Our target is a DUF192 domain-containing protein from a Chloroflexota bacterium: MVPPGLRWVGLLLLLGALACRSGDASTPRFPSRTPTASPAPPSPAPTPSPQQPVVVLEGVPFAVELAITPQERARGLAGRERLESGQGMLFLFEADGTPGFWMRGMLISLDMVWLDARGVVVGVTPDVPPVAPDASAPLYFPPRPVRYVLEIAAGRAAAAGIRPGSQAVFRGVPLPEGER

We start from this 66-residue minibinder: MSERERILEELDRYLNVRVFESPRSIRAAQAVLDILIALKKGEISAEEAQRRLDELKEKYPEVFQN

A model of the two together, with the target as the first chain:
Amino acid sequence: MVPPGLRWVGLLLLLGALACRSGDASTPRFPSRTPTASPAPPSPAPTPSPQQPVVVLEGVPFAVELAITPQERARGLAGRERLESGQGMLFLFEADGTPGFWMRGMLISLDMVWLDARGVVVGVTPDVPPVAPDASAPLYFPPRPVRYVLEIAAGRAAAAGIRPGSQAVFRGVPLPEGER
Amino acid sequence: MSERERILEELDRYLNVRVFESPRSIRAAQAVLDILIALKKGEISAEEAQRRLDELKEKYPEVFQN
Repeated sequence: MVPPGLRWVGLLLLLGALACRSGDASTPRFPSRTPTASPAPPSPAPTPSPQQPVVVLEGVPFAVELAITPQERARGLAGRERLESGQGMLFLFEADGTPGFWMRGMLISLDMVWLDARGVVVGVTPDVPPVAPDASAPLYFPPRPVRYVLEIAAGRAAAAGIRPGSQAVFRGVPLPEGER
Repeated sequence: MSERERILEELDRYLNVRVFESPRSIRAAQAVLDILIALKKGEISAEEAQRRLDELKEKYPEVFQN
């Protein structure tokens, strides 16, 4: 479990308690090499744990956070500043329906992949941008009733070849018996 | 904080969700957004915005919790 501010707290590389050193040169009050504070190189995508839920579509695995409760679904990925190409959020509903999604509260663009109760893609809403807080916000709906929605970074559905008819394989997702 | 600012914050709070799961919640959200936009554009007063919000709360009581 990773708190929401984890990346932000990487700032903790603070120049905290600094040991003084003596010898040929005295304490750090003399010129000393400061560790490079350059931007870190792009981090590799984290390897999903064996228990992290995964949705596989067209042979491409997406490590997902789950939104199962109404409160989790209402929040979604709001406030998220980045989403790695192999990551997403899987929304699970208690019944088939036509939920409306919009992008208020989002900081990043998404692809919305609409899945029926059998895990079959019924539609893809690609490249959905964030909206300004005080602007008109379109609602996005599935073309047919769905049981699941997969939100992934914009462009990833096309890159994976995800299209209507694609079959999701769920791994580590709490599904009703017989829907795995 | 002005009455206009208070109403704007209240309207925005109702719209601070990613997903609407029922037809009534969708209709209520669209109506709240219409009020917010009209108020921000100066097309209606804060008093009129409050009146419209109160009407929505009566029409969709299950959407607007206390």

The site is mostly loops around the target's Trp102, bordered by a helix carrying Arg73 and Ala74 and by strands carrying Phe93 and Glu151. A binder loop, Val17 to Glu21, lies across it, hydrogen bonding to the target's backbone. The binder's first helix meets the target's Arg104, and its second runs past target residues Asp134 to Phe141.

None of these binders has been made or tested; structures and outcomes alike are computed. Each step mutates the incumbent, the best design so far.

We begin with R18K/E21F/L33V, which shows a large predicted loss of affinity compared with the incumbent. The binder's Arg18 and Glu21 had formed salt bridges with the target's Glu151 and Arg73. Lysine keeps the charge but offers fewer hydrogen bonds, and phenylalanine cannot form a salt bridge. The variant cannot be placed reliably, so either explanation is tentative.

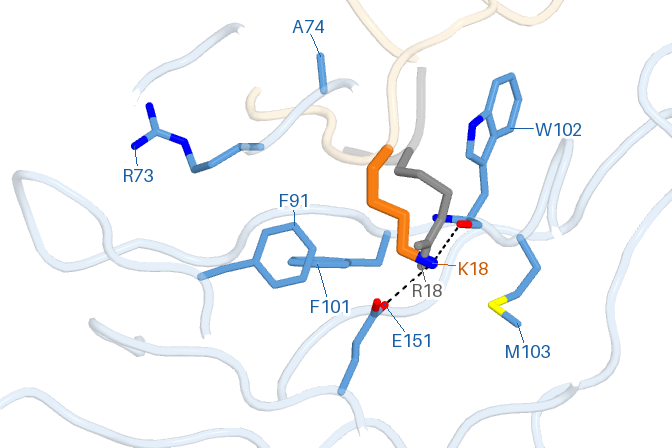
R18K, with the old side chain gray, the new one orange, and target residues including Trp102 and Glu151 blue. Only one of the repeated predictions is pictured each time, with dashes for its possible hydrogen bonds; the discussion ignores those that don't recur across predictions.

The predicted effect of V17L/E21D on binding is detrimental. Leu17 still rests against the target's Ala74, and the shorter Asp21 still pairs with its Arg73, so the contacts do not explain the loss.

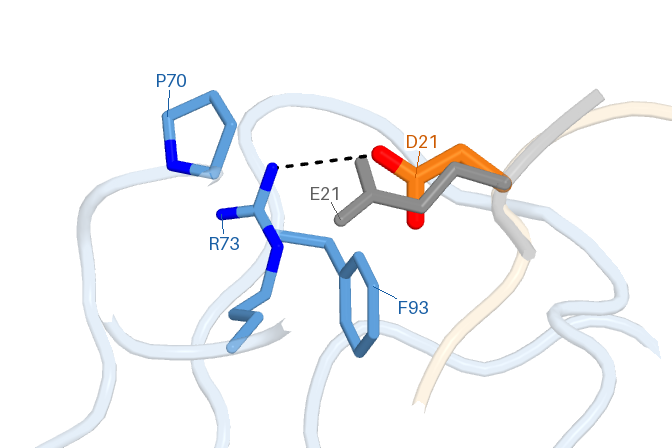
E21D beside the target's Pro70, Arg73 and Phe93.

As for R18I/K40H, the design is expected to bind far worse. Arg18 and Lys40 had paired with the target's Glu151 and Asp134. No dependable complex emerges, but nonpolar isoleucine and mostly neutral histidine are unlikely substitutes.

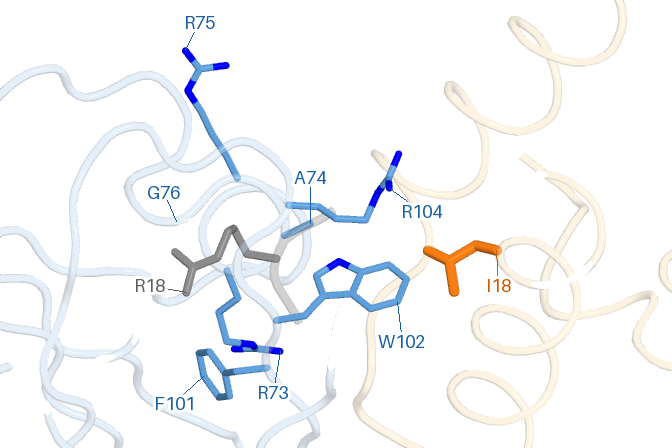
R18I laid onto the earlier pose, near the target's Ala74 and Trp102.

L15F, in the binder's first helix, weakens predicted binding. Both side chains lie against the target's Trp102 and Arg104. With the partners unchanged, we can only infer that the larger, flat ring fits less comfortably.

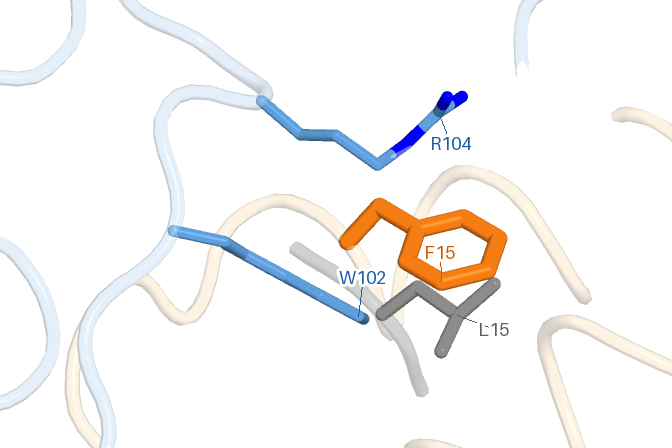
L15F with the target's Trp102 and Arg104.

Compared with the incumbent, R18I/V19E/F20Q shows a steep drop in computed affinity. Val19 had nestled against the target's Phe93 and Phe101, and Phe20 against its Trp102 and Leu139. The new arrangement is uncertain, but polar replacements probably suit these greasy surfaces poorly, and Arg18 is gone too.

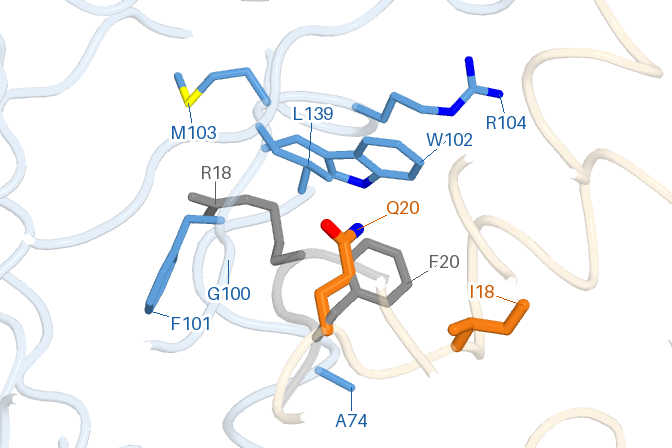
R18I/F20Q laid onto the earlier pose, near the target's Phe101, Trp102 and Leu139.

The modelled effect of R18K/E21D/Q30A is strongly detrimental, leaving no trustworthy placement. Both loop charges survive, but shorter side chains may not reach the target's Glu151 and Arg73 as well. Alanine may also give up Gln30's contact with the target's Leu139.

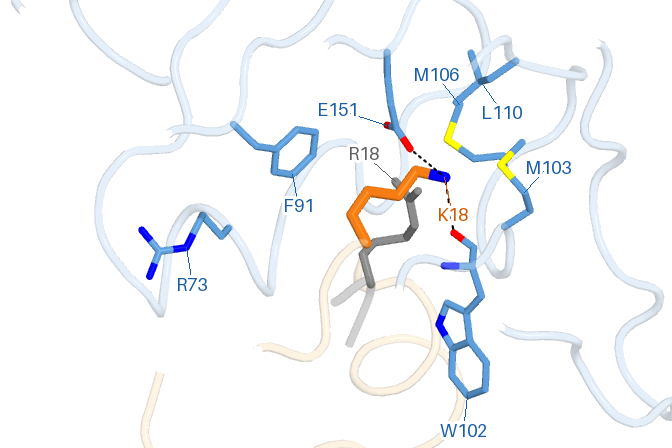
R18K among the target's Trp102, Met106 and Glu151.

With L15I/R18P/F20G, predicted binding ends up far worse. Arg18 and Phe20 had bonded backbone to backbone with the target's Ala74, Trp102 and Gly100. Proline lacks an amide hydrogen and glycine has no side chain to pack, which may be why the binder finds no convincing position.

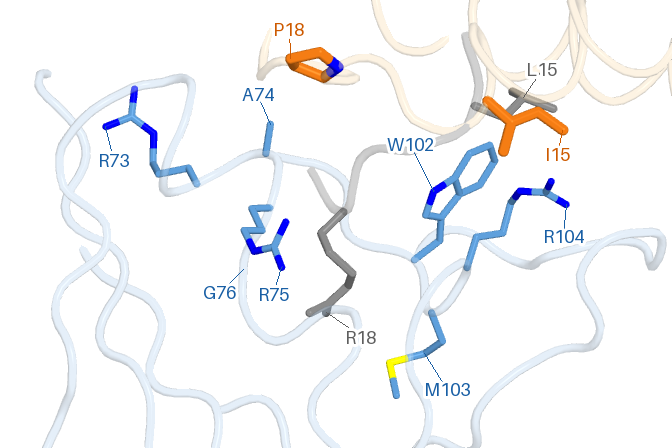
L15I/R18P laid onto the earlier pose, near the target's Ala74, Trp102 and Arg104.

N16D, in the binder's loop, strengthens predicted binding and gives us a new incumbent. Asn16 had no lasting contact, and Asp16 only grazes the target's Ala74, so contacts explain little. A negative charge may suit a site bordered by arginines.

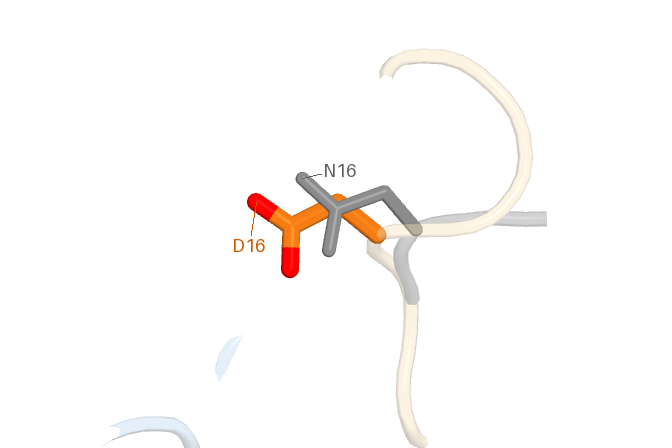
N16D, with no target residue close enough to draw.

Against this incumbent, V17L/F20A/I37N shows a large loss of predicted affinity. Ala20 keeps the backbone bond to the target's Gly100 but loses the ring's packing against Trp102 and Leu139, a plausible cause. However, Leu17 also trades a hydrogen bond to that tryptophan for packing, and binder positions 37 and 40 stop leaning on the target's Asp134.

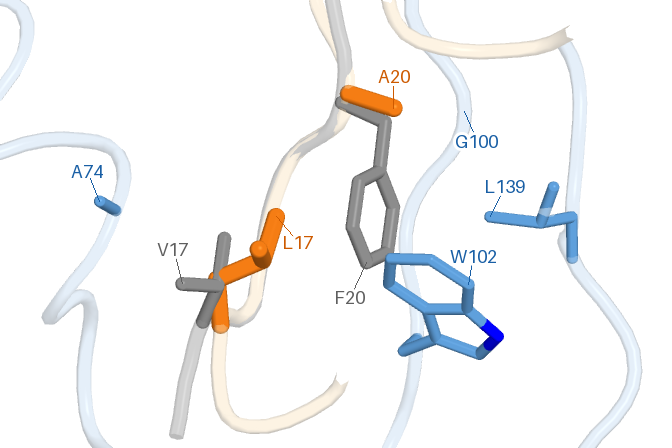
V17L/F20A with the target's Ala74, Gly100, Trp102 and Leu139.

The computed effect of R18Q/E43K is favorable, and both mutations carry forward. Gln18 keeps the backbone pairing with the target's Ala74 and Trp102, replaces the Glu151 salt bridge with a hydrogen bond, and adds one to the backbone of the target's Leu77. Apparently this position can do without a charge. Lys43 makes no lasting contact, though we cannot separate its contribution.

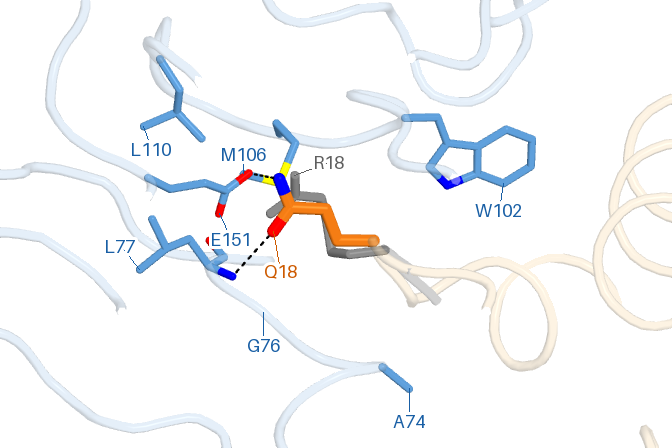
R18Q among the target's Leu77, Trp102, Met106 and Glu151.

As for D16E/V19L/E21H, the design is predicted to bind far worse, with no reliable fit. Leucine may crowd the space Val19 filled against the target's Phe91 and Phe101, while histidine cannot reproduce Glu21's salt bridge to the target's Arg73.

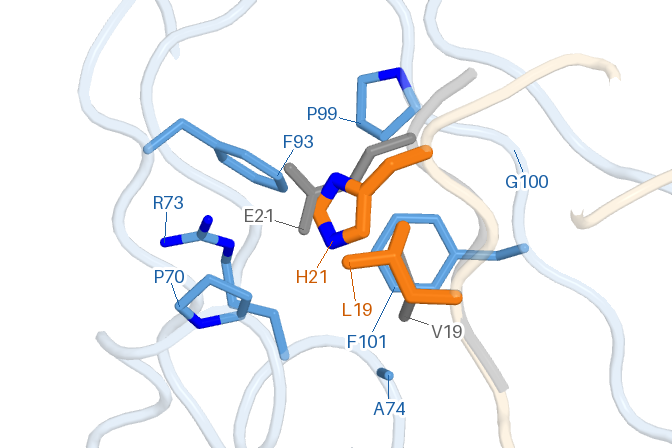
V19L/E21H near the target's Arg73, Phe93 and Phe101.

D12A/L15N, in the first helix, greatly weakens modelled binding. Ala12 loses the salt bridge to the target's Arg104. Asn15 hydrogen bonds to that arginine but abandons leucine's packing against the target's Trp102, and the binder shifts. The polar contact seems poor compensation.

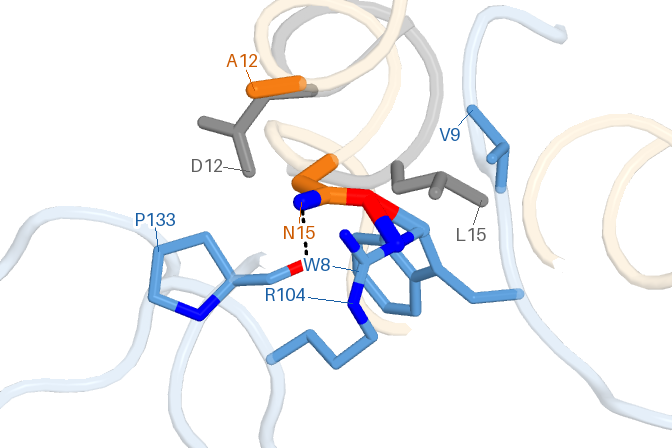
D12A/L15N near the target's Arg104 and Pro133, with the old binder laid onto the new pose.

Relative to the incumbent, L15F/Q18S/A29R shows a sharp fall in expected affinity. The new geometry is unresolved, but serine is probably too short for Gln18's bond to the target's Glu151, and arginine may be too bulky where Ala29 met the target's Trp102. L15F was already unfavorable alone.

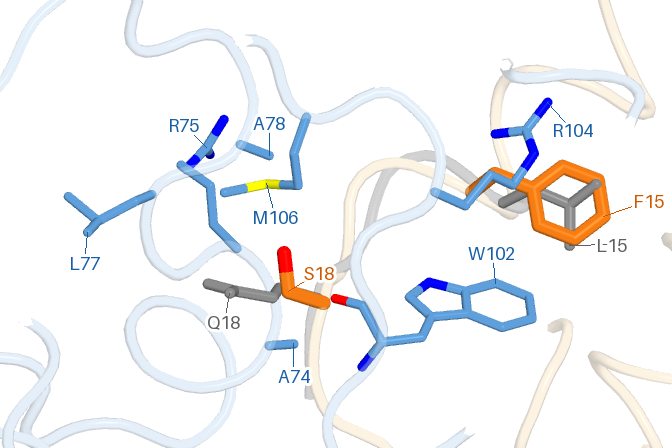
L15F/Q18S laid onto the earlier pose, near the target's Leu77, Trp102 and Arg104.

The effect of Q18R/P23L/L36F on predicted binding is favorable, and this becomes the incumbent. Arg18 restores the salt bridge to the target's Glu151, Phe36 rests on its Asp134 as leucine did, and position 23 stays out of steady contact. The binder shifts, bringing Leu33 onto the target's Ser136 and breaking Lys40's salt bridge. No single mutation can take the credit.

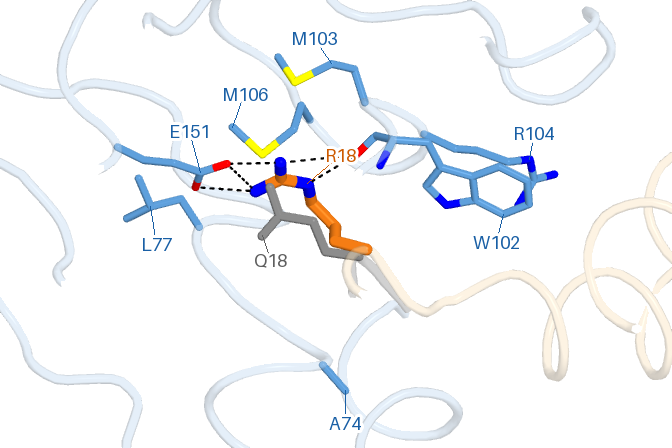
Q18R near the target's Trp102, Met106 and Glu151, with the old binder laid onto the new pose.

With A38L, the design is expected to bind about as well as before, so the incumbent stays. Neither side chain engages the target, which presumably makes the extra bulk harmless.

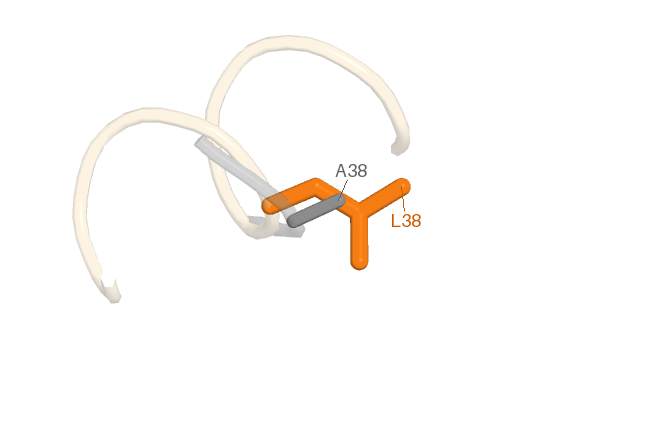
A38L, with no target residue near enough to show.

A31G, in the second helix, leaves predicted binding about as it is and is not kept. The binder moves, but neither residue holds a contact with the target.

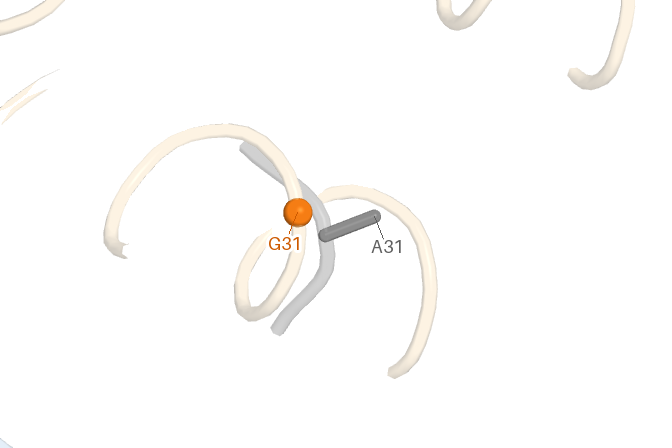
A31G, with no target residue within drawing range.

Compared with the incumbent, S25A/I26V shows essentially no change in computed affinity and is set aside. Position 25 has no regular partner, and the smaller Val26 still reaches the target's Phe141.

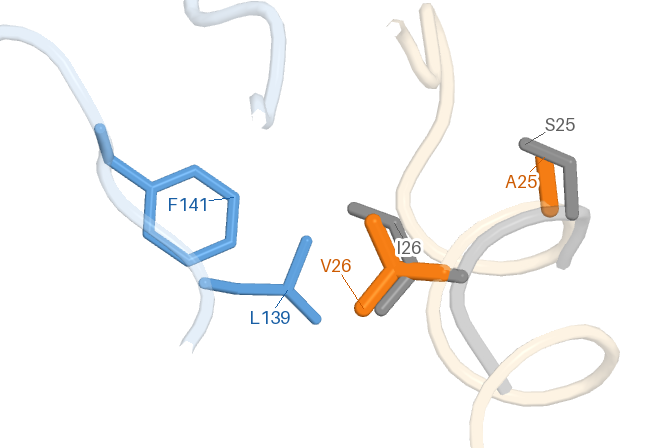
S25A/I26V beside the target's Leu139 and Phe141.

The predicted effect of F36N/N66V is strongly detrimental. Asn36 loses the ring's contact with the target's Asp134, the binder shifts, and its Leu33 and Ile37 lose packing too, although Lys40 regains its salt bridge. Position 66 has no steady contact either way, making F36N the likelier cause.

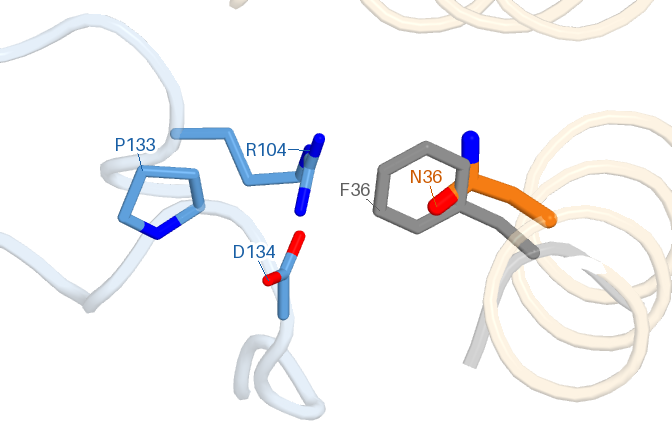
F36N near the target's Arg104, Pro133 and Asp134.

The best design overall carries N16D/P23L/L36F/E43K and is predicted to bind far better than the start: MSERERILEELDRYLDVRVFESLRSIRAAQAVLDIFIALKKGKISAEEAQRRLDELKEKYPEVFQN

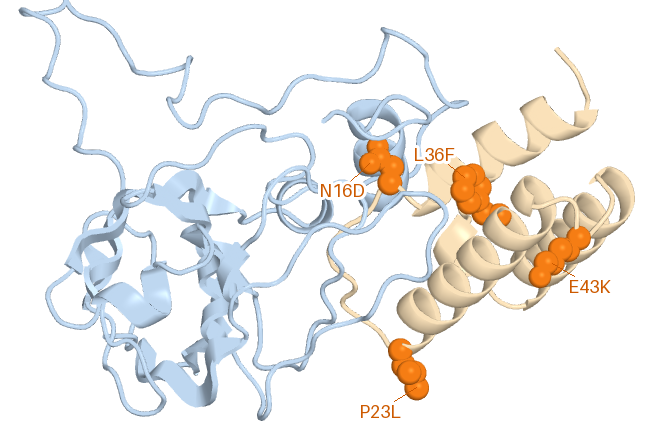
The final complex, with the target pale blue, the binder pale orange, and side chains that differ from the start as orange spheres.

So what does this target want? The predictions favor a binder loop that pairs with the target's backbone at Ala74, Gly100 and Trp102. Binder position 18 does best with a long polar side chain, arginine or glutamine, reaching the target's Glu151. Compact Val19 and aromatic Phe20 cover the target's aromatic patch, Glu21 meets its Arg73, and aspartate is preferred to asparagine at binder position 16.

On the binder's helices, the predictions favor Asp12 and Leu15 at the target's Arg104 and Trp102, a small residue at 29, and hydrophobic side chains at 33, 36 and 37 along the target's Asp134 loop. The mutations tried at 25, 26, 31 and 38 matter little. The predictions discourage phenylalanine at 15 and, on evidence from combined mutations only, lysine, isoleucine, proline or serine at 18, replacing Glu21, removing the ring at 20, or making the hydrophobic contacts polar.